The target was a DUF305 domain-containing protein from Actinoplanes.

Target sequence: MRLITVLTTVLLLTGCGGPAAPRPAPAPATTFGGTDRAWIEITLAMNEQVLPLLDAVPGHADGAAARDLAARVRVFTEAELPELRALHELAGLPAENPHMGMPMPGMVIDTELAAMTKLSGPGFDAAAIAKLDEVVAQAITLARGEQENGTDPRTRALAAEMLAARSA

Starting minibinder sequence: DLFEKFDKYYEENEEIRPFTAKQEFEFIFLAGIKNKKIKKKQLKRFLKSLKELKKEAKKKGKSKELIELIEEMIKYVEKQLKKLN

Modelled complex:
């Protein structure tokens, strides 16, 4: 009885090295405008869809340039995904993302990736670098668009972080 | 401002998306463009997309309010193009 309760409490307390960031309360619907909602959907789709390309690079890349770029893009892509998913939930967005799979600039679609993986090593490298550069450039412009017209403070803050990560 | 009207419409009509996924992408992307020459080119693309959206909305019998919002957006984009020369 007491032993189980104490053990549970100790495990929860020792599992947090400092104050855990509280999970944000669901934002009132009035803080998320159309710009915020669409930007979250677009950016979540973009970050999710680039992952298969990033996964393909180690097995297909001929040179260090493609591998190094993919490694850098993976760092901020993976860091951003939990925050984008949290905003998606807070904004009450539907589970089915209307931007997923659309052939828009900066989106990595399955047929494009399949074609890239058929290229020779140097051909793969050139295509992967060009696509990852496009993904980065498009994400920068979209994040600026969120900064111009977004209304939700948390969404705007994430867009600023994404700009900083890609502008280094 | 056009983007302010878009956000206001979306806020007031929570379950209704005024634009297609493509138009939403273009709308947000356009606002983020810094280069004047590139922005002029993208405004021309967006204007064409909006005119197609208006035609489809009328064909599908969409609400008068939605069609009027698309028309306001067309007028705004035309004004922005004129300013960019």
């Amino acid at each position: 009885m007491r032993l189980i309760t104490v053990l549970t409490t100790v495990l929860l307390l020792t599992g947090c090295g400092g104050p855990a960031a509280p999970r944000p309360a669901p934002a009132p619907a009035t803080t998320f405008g159309g710009t915020d909602r669409a930007w979250i959907e677009i950016t979540l789709a973009m970050n999710e869809q680039v992952l298969p390309l990033l996964d393909a690079v180690p097995g297909h890349a001929d040179g260090a340039a493609a591998r190094d770029l993919a490694a850098r893009v993976r760092v901020f892509t993976e860091a951003e995904l939990p925050e984008l998913r949290a905003l998606h939930e807070l904004a009450g967005l539907p589970a089915e993302n209307p931007h997923m799979g659309m052939p828009m600039p900066g989106m990595v679609i399955d047929t494009e990736l399949a074609a890239m993986t058929k290229l020779s090593g140097p051909g793969f490298d050139a295509a992967a670098i060009a696509k990852l550069d496009e993904v980065v450039a498009q994400a920068i412009t979209l994040a600026r668009g969120e900064q111009e017209n977004g209304t939700d403070p948390r969404t705007r803050a994430l867009a600023a972080e994404m700009l900083a990560a890609r502008s280094a | 401002d056009l983007f302010e009207k878009f956000d206001k419409y979306y806020e007031e009509n929570e379950e209704i998306r005024p634009f297609t996924a493509k138009q939403e992408f273009e709308f947000i992307f356009l606002a983020g463009i810094k280069n004047k020459k590139i922005k002029k080119k993208q405004l021309k693309r967006f204007l064409k997309s909006l005119k197609e959206l208006k035609k489809e909305a009328k064909k599908k019998g969409k609400s008068k309010e939605l069609i009027e919002l698309i028309e306001e957006m067309i007028k705004y984009v035309e004004k922005q193009l004129k300013k960019l020369n």

All structures and outcomes described here were computed, and none was measured in an experiment.

## Trial 1

F3W + G32L scored far below the starting design. Binder F3, in the first helix, had packed against target N149, while G32, in the second, had grazed target T141, R144 and G145. The variant had no reliable pose. Both mutations added bulk, which may have crowded the interface, particularly where glycine had let the two helices approach.

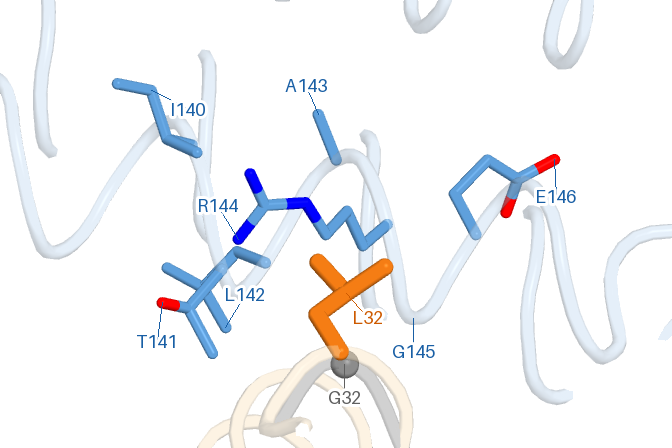
Binder G32L overlaid on the earlier pose near target T141, R144 and G145, with the old side chain gray, the new one orange and target residues blue. In every panel, a dashed line is a polar contact in that particular model; the text follows the consensus of the predictions, so the two can differ.

## Trial 2

F3M + Y10D + R17E brought a large predicted loss. The binder gave up the aromatic rings that had rested on target N149 and G34, and R17 had formed a salt bridge with target E41. Reversing that charge could have turned attraction into repulsion, but no dependable complex emerged to show it.

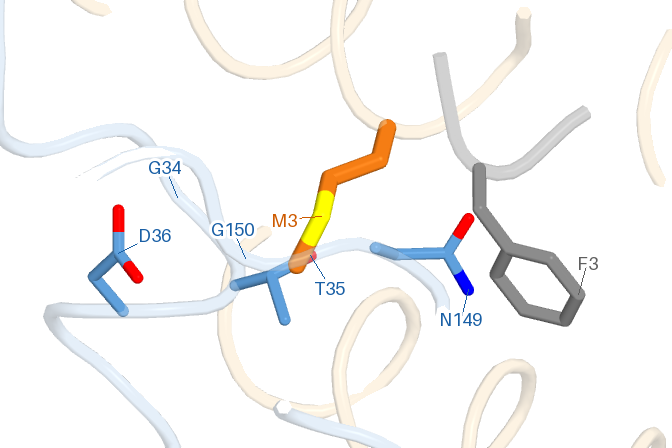
Binder F3M overlaid on the earlier pose near target G34, T35 and N149.

## Trial 3

With F3N + R17F + G32Y, predicted binding was much weaker. The mutations removed the binder's ring beside target N149 and its charge partner for target E41, and put a large side chain close to the target helix bearing G145. Any of these could explain why the binder was not placed with confidence.

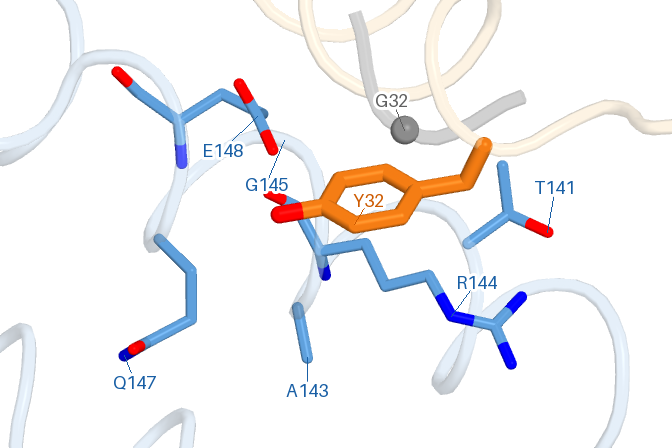
Binder G32Y overlaid on the earlier pose near target T141, R144 and G145.

## Trial 4

D7F + F25Y + F29Q gave a predicted gain and became the running best. Binder F25 had packed against target I42, M104 and L142. Tyrosine kept those contacts, added target M102 and P105, and hydrogen-bonded to target Q138 and the P105 backbone. Its hydroxyl seemed well suited to a hydrophobic patch with polar groups at the edge.

Binder F7 packed on target G34, which aspartate had only brushed, and binder E4 gained hydrogen bonds to target G34 and T35. Binder Q29 largely withdrew from target Q138, T141 and L142. The gain belonged to the combination, since no mutation was tested alone.

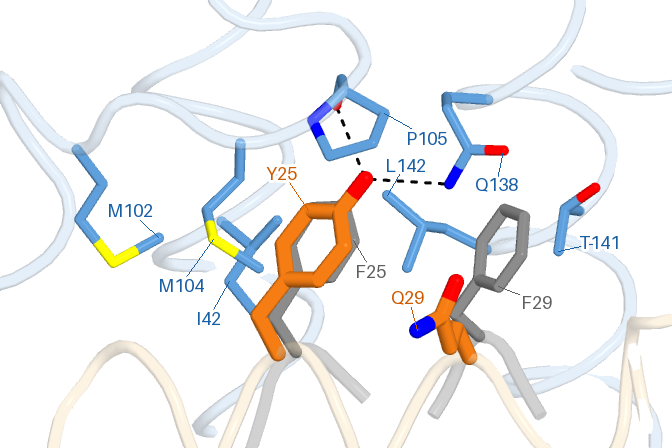
Binder F25Y and F29Q with target I42, M104, P105, Q138 and L142.

## Trial 5

E4S + Y25H + G32H scored far below the running best, with no trustworthy pose. Serine may have been too short for the hydrogen bonds binder E4 had made to target G34 and T35, and histidine offered less hydrophobic surface than binder Y25. As in trials 1 and 3, a side chain at binder position 32 accompanied the loss of a defined pose.

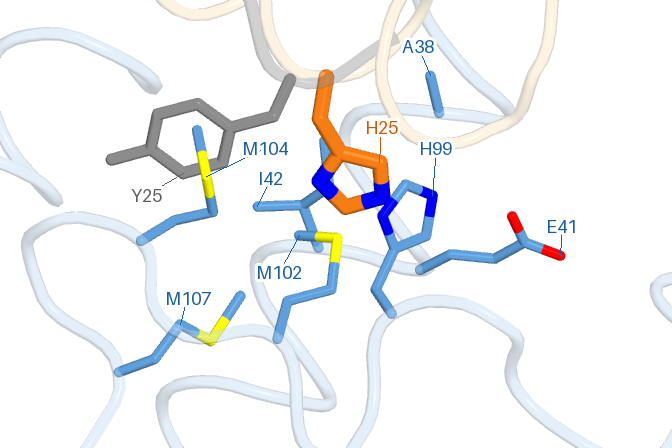
Binder Y25H overlaid on the earlier pose near target I42, M102 and M104.

## Trial 6

A large predicted loss followed Y25G + I28F. Glycine removed all the packing and hydrogen bonding of the binder's Y25 side chain and probably destabilized its helix. Binder I28 had nestled among target A38, W39, I42 and L142, where a rigid ring might not fit. The resulting complex was too uncertain to interpret.

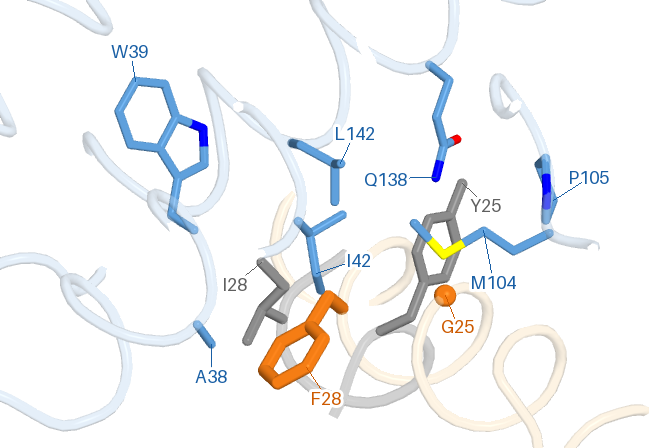
Binder Y25G and I28F with target A38, W39, I42, M104 and L142.

## Trial 7

Y9F + Y10D scored above the running best and was carried forward. Neither binder position had a consistent target contact, before or after. Nearby, binder F7 gained packing on target R37 and A38, while binder E4 lost its hydrogen bond to target T35 and binder E11 its salt bridge to target R37. The first helix may have settled differently, though the contacts gave no clear explanation. Y10D had also appeared in trial 2, showing how little a combined loss revealed about each member.

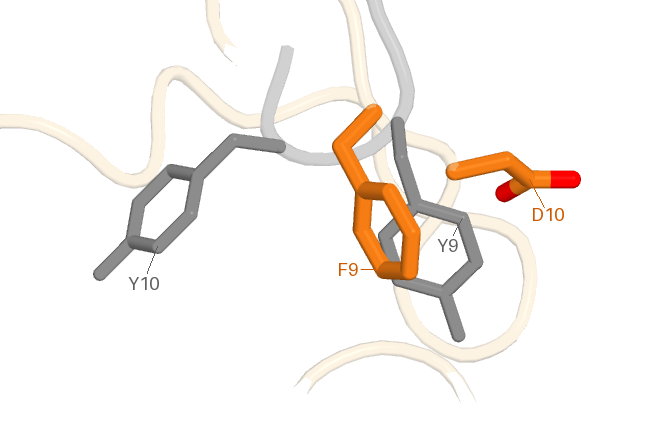
Binder Y9F and Y10D, with the old binder overlaid on the new pose and no target residue near enough to draw.

## Trial 8

F3H + E4Q + E24D + Y25Q made predicted binding much weaker. Binder Q25 held on to target M104 alone, losing the rest of tyrosine's packing and its hydrogen bonds. The shorter binder D24 lost the hydrogen bond to target H99 yet stayed near the like-charged target E41. Binder H3 lost target A38, and binder Q4 no longer bonded to the target G34 backbone. The thinning of contacts at several sites plausibly accounted for the result.

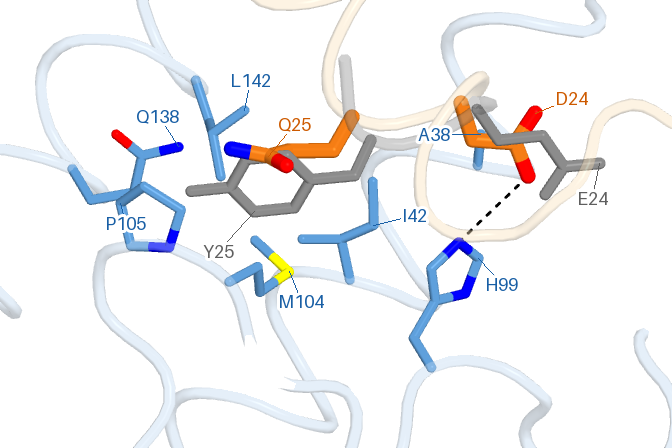
Binder E24D and Y25Q with target A38, I42, H99 and M104.

## Trial 9

K8A + A31M fell far below the running best. Binder position 8 had no steady contact in either form, and M31 packed on target E148 as alanine had. However, the pose moved, with binder F3 leaving target G34 and T35 and binder F7 leaving target R37. The longer methionine may have pushed the binder out of position.

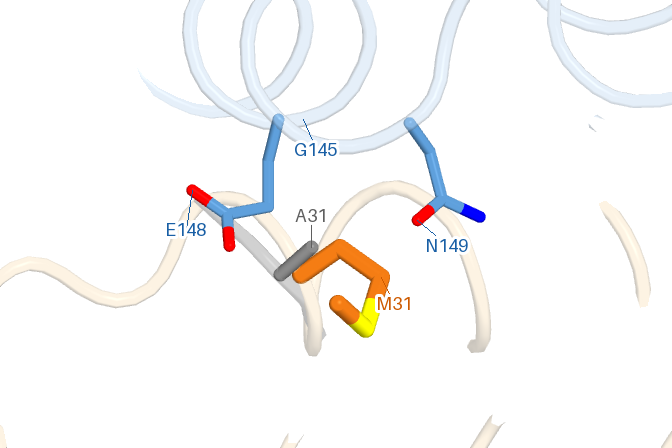
Binder A31M with target G145, E148 and N149.

## Trial 10

E24Q + K36Q produced a large predicted loss. Neutralizing binder E24 removed its like-charge clash with target E41, but glutamine only skimmed target H99, where glutamate had packed and hydrogen-bonded. Binder E4 also lost its packing on target G33. Position 36, in the binder's third helix, made no lasting contact either way. Losing the hold on target H99 may have outweighed the relief of repulsion.

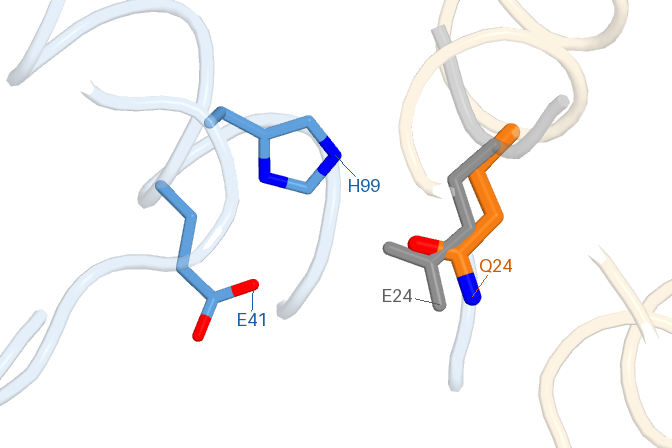
Binder E24Q with target E41 and H99.

## Trial 11

For E4F + R17K + E24D + A31R, predicted binding was far weaker, and no credible pose was found. Phenylalanine could not reproduce a side-chain hydrogen bond from binder position 4, D24 shortened the reach toward target H99, and R31 added bulk beside target E148. Binder K17 preserved the positive charge facing target E41, so keeping that charge was not enough in this combination.

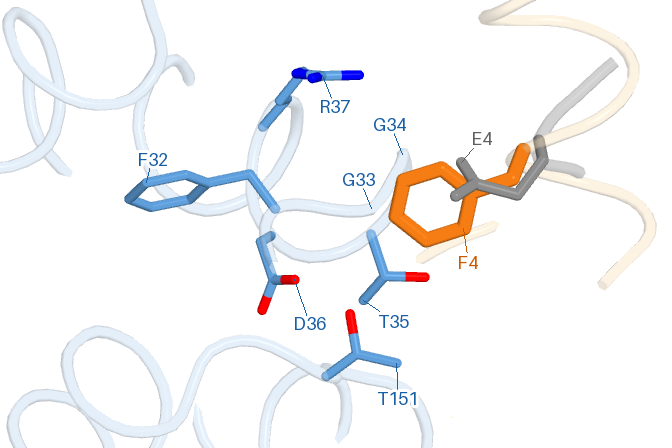
Binder E4F overlaid on the earlier pose near target G33, G34 and T35.

## Trial 12

Q23A + E24Q + E26Y + K36Q yielded a predicted gain and became the running best. This time binder Q24 hydrogen-bonded to target H99 and packed on it and target A38, without the repulsion from target E41. Binder Y26 packed on target M104, which glutamate had scarcely reached. Binder positions 23 and 36 had no steady contacts.

Elsewhere, binder E14 gained a salt bridge to target R37, although binder R17 now lay near that same positive charge. Binder F3 traded target G34 for N149, and binder E4 lost its contacts. Because E24Q + K36Q had lost on the same background in trial 10, the reversal came from Q23A, E26Y or both. An aromatic ring against the target's methionine was an appealing explanation, but alanine might also have steadied the binder helix.

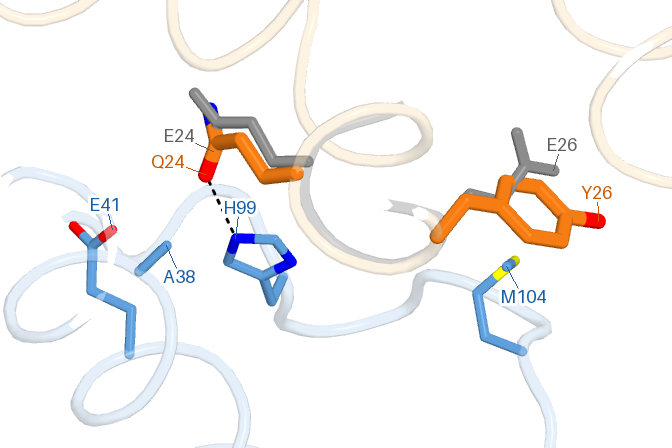
Binder E24Q and E26Y with target A38, E41, H99 and M104.

## Trial 13

E11L + Y25L scored far below the running best. Binder L25 still packed on target I42, M102, M104 and L142, but lost target P105 and tyrosine's hydrogen bonds. Binder L11 exchanged a hydrogen bond to the target G34 backbone for packing on target P94, and the bridge from binder E14 to target R37 disappeared. Hydrophobic contact apparently did not make up for the lost polar interactions.

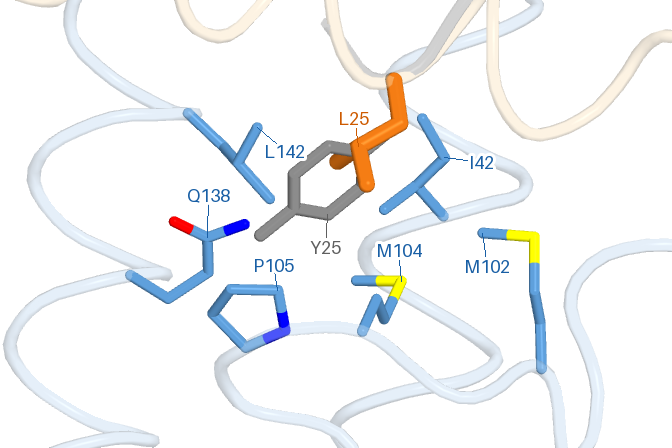
Binder Y25L with target I42, M102, M104, P105, Q138 and L142.

## Trial 14

Y26F + Q29M resulted in a large predicted loss. Binder F26 still lay against target M104. Binder Q29, however, had been hydrogen-bonding to target Q138 in the running best, and methionine made only glancing contact there. The pose shifted, separating binder F3 from target N149 and binder E14 from target R37. The missing glutamine bond was a plausible cause, though the loss of the tyrosine hydroxyl could have contributed.

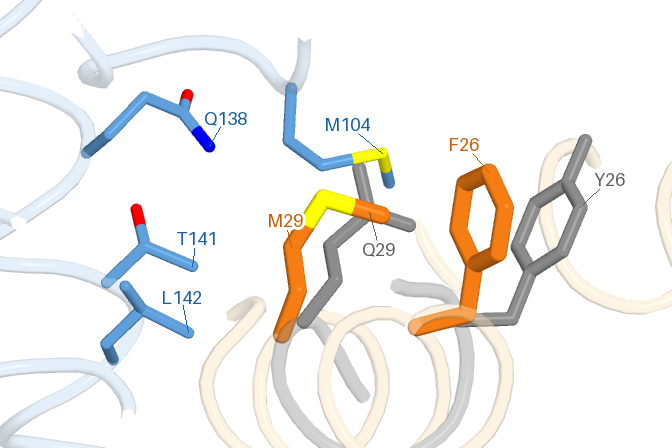
Binder Y26F and Q29M near target M104, Q138, T141 and L142, with the old binder overlaid on the new pose.

## Trial 15

With K8A + E11I + E52D, predicted binding was weaker. Binder positions 8 and 52 had no regular contact with the target in either design. Binder I11 gave up glutamate's hydrogen bond to the target G34 backbone and merely brushed target L93. Together with trial 13, this suggested that a hydrophobic residue suited position 11 poorly.

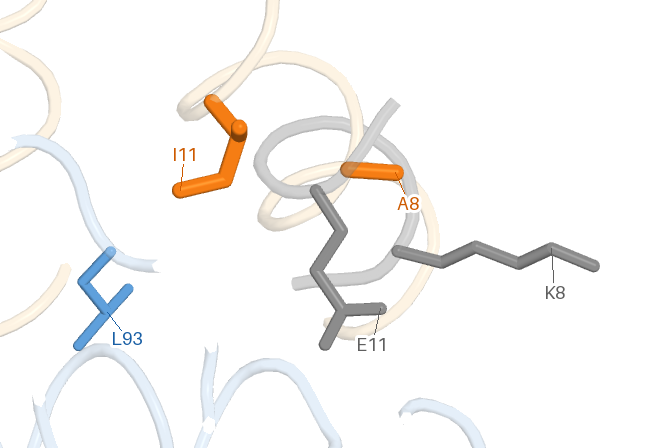
Binder K8A and E11I with target L93, the old binder overlaid on the new pose.

## Trial 16

F3W + E11P + I33R + K34L landed far below the running best. Binder W3 hardly reached target N149, P11 lost the bond to target G34, and L34 lost lysine's packing on target R144. Proline may also have distorted the binder's first helix. The pose changed, and binder E14 left target R37 for the like-charged target E96. New contacts, including binder R33 on target T141 and a hydrogen bond from binder N35 to target E148, did not compensate.

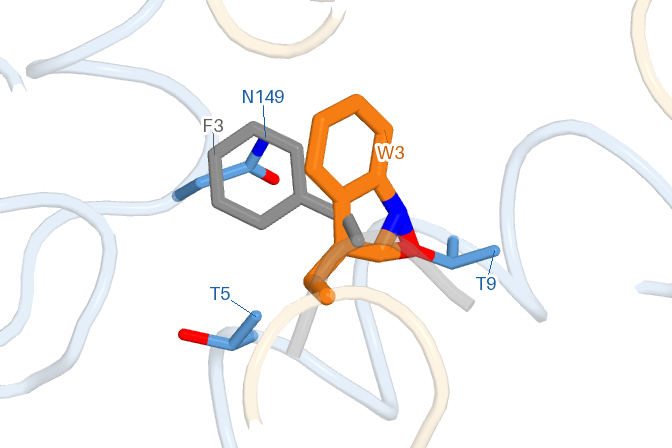
Binder F3W near target T5, T9 and N149, with the old binder overlaid on the new pose.

## Trial 17

R17I + K22Q + Y25W + K34V led to a large predicted loss and left the pose unresolved. Isoleucine removed the binder's salt bridge to target E41. Binder K22 had packed on target M102 and M104, and binder K34 on target R144, contacts that shorter side chains might not reach. Tryptophan at binder position 25 was bulkier than tyrosine and lacked its hydroxyl. The individual effects could not be separated.

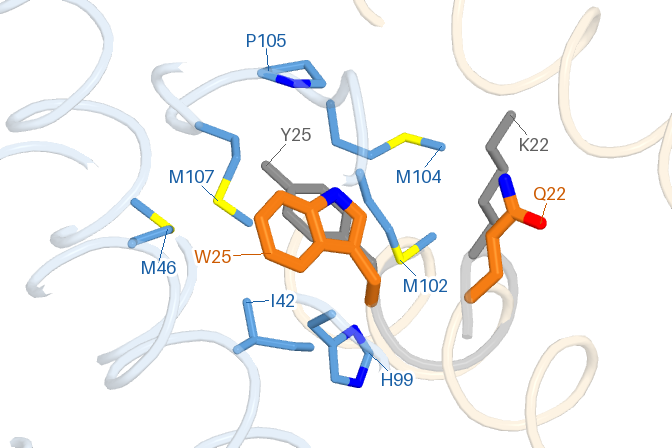
Binder K22Q and Y25W with target I42, M102, M104 and P105.

## The overall best and what the predictions favored

The overall best came from trial 12 and carried D7F + Y9F + Y10D + Q23A + E24Q + F25Y + E26Y + F29Q + K36Q. It scored far above the starting design, with a confidently predicted interface.

Final sequence: DLFEKFFKFDEENEEIRPFTAKAQYYFIQLAGIKNQKIKKKQLKRFLKSLKELKKEAKKKGKSKELIELIEEMIKYVEKQLKKLN

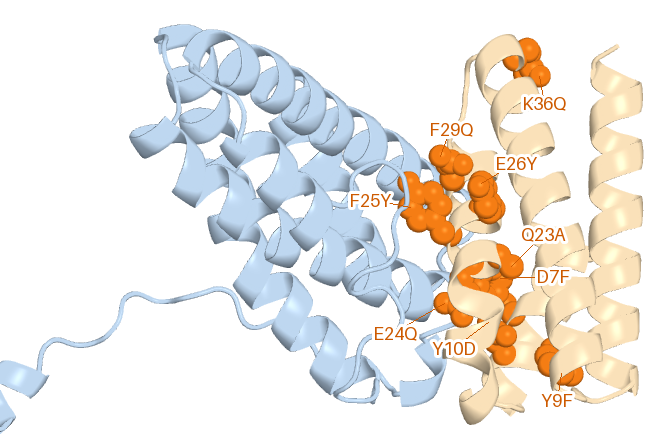
The final complex, with the target pale blue, the binder pale orange and side chains that differ from the start shown as orange spheres.

The predictions favored an interface centered on the binder's second helix. Y25 combined hydrophobic packing around target I42, M104 and L142 with hydrogen bonds to target Q138 and the P105 backbone, while binder I28 supplied a branched aliphatic side chain against target A38, W39 and L142. Around them, the favored binder had an aromatic residue at 26 and a long lysine at 22 against target M104, and glutamines at 24 and 29 bonding to target H99 and Q138. The value of Q24 depended on its neighbors.

Toward the edges, the predictions favored phenylalanines at binder positions 3 and 7, against target N149 and G34, and binder E11 bonding to the target G34 backbone. Binder E14 and R17 complemented the charges of target R37 and E41, and binder K34 packed on target R144.

The changes to avoid, with the caution that each was tested alongside others, were extra bulk at binder A31 or G32, replacement of Y25 or R17, shortening of position 24 to aspartate, and hydrophobic substitutes for the hydrogen-bonding residues at 11 and 29.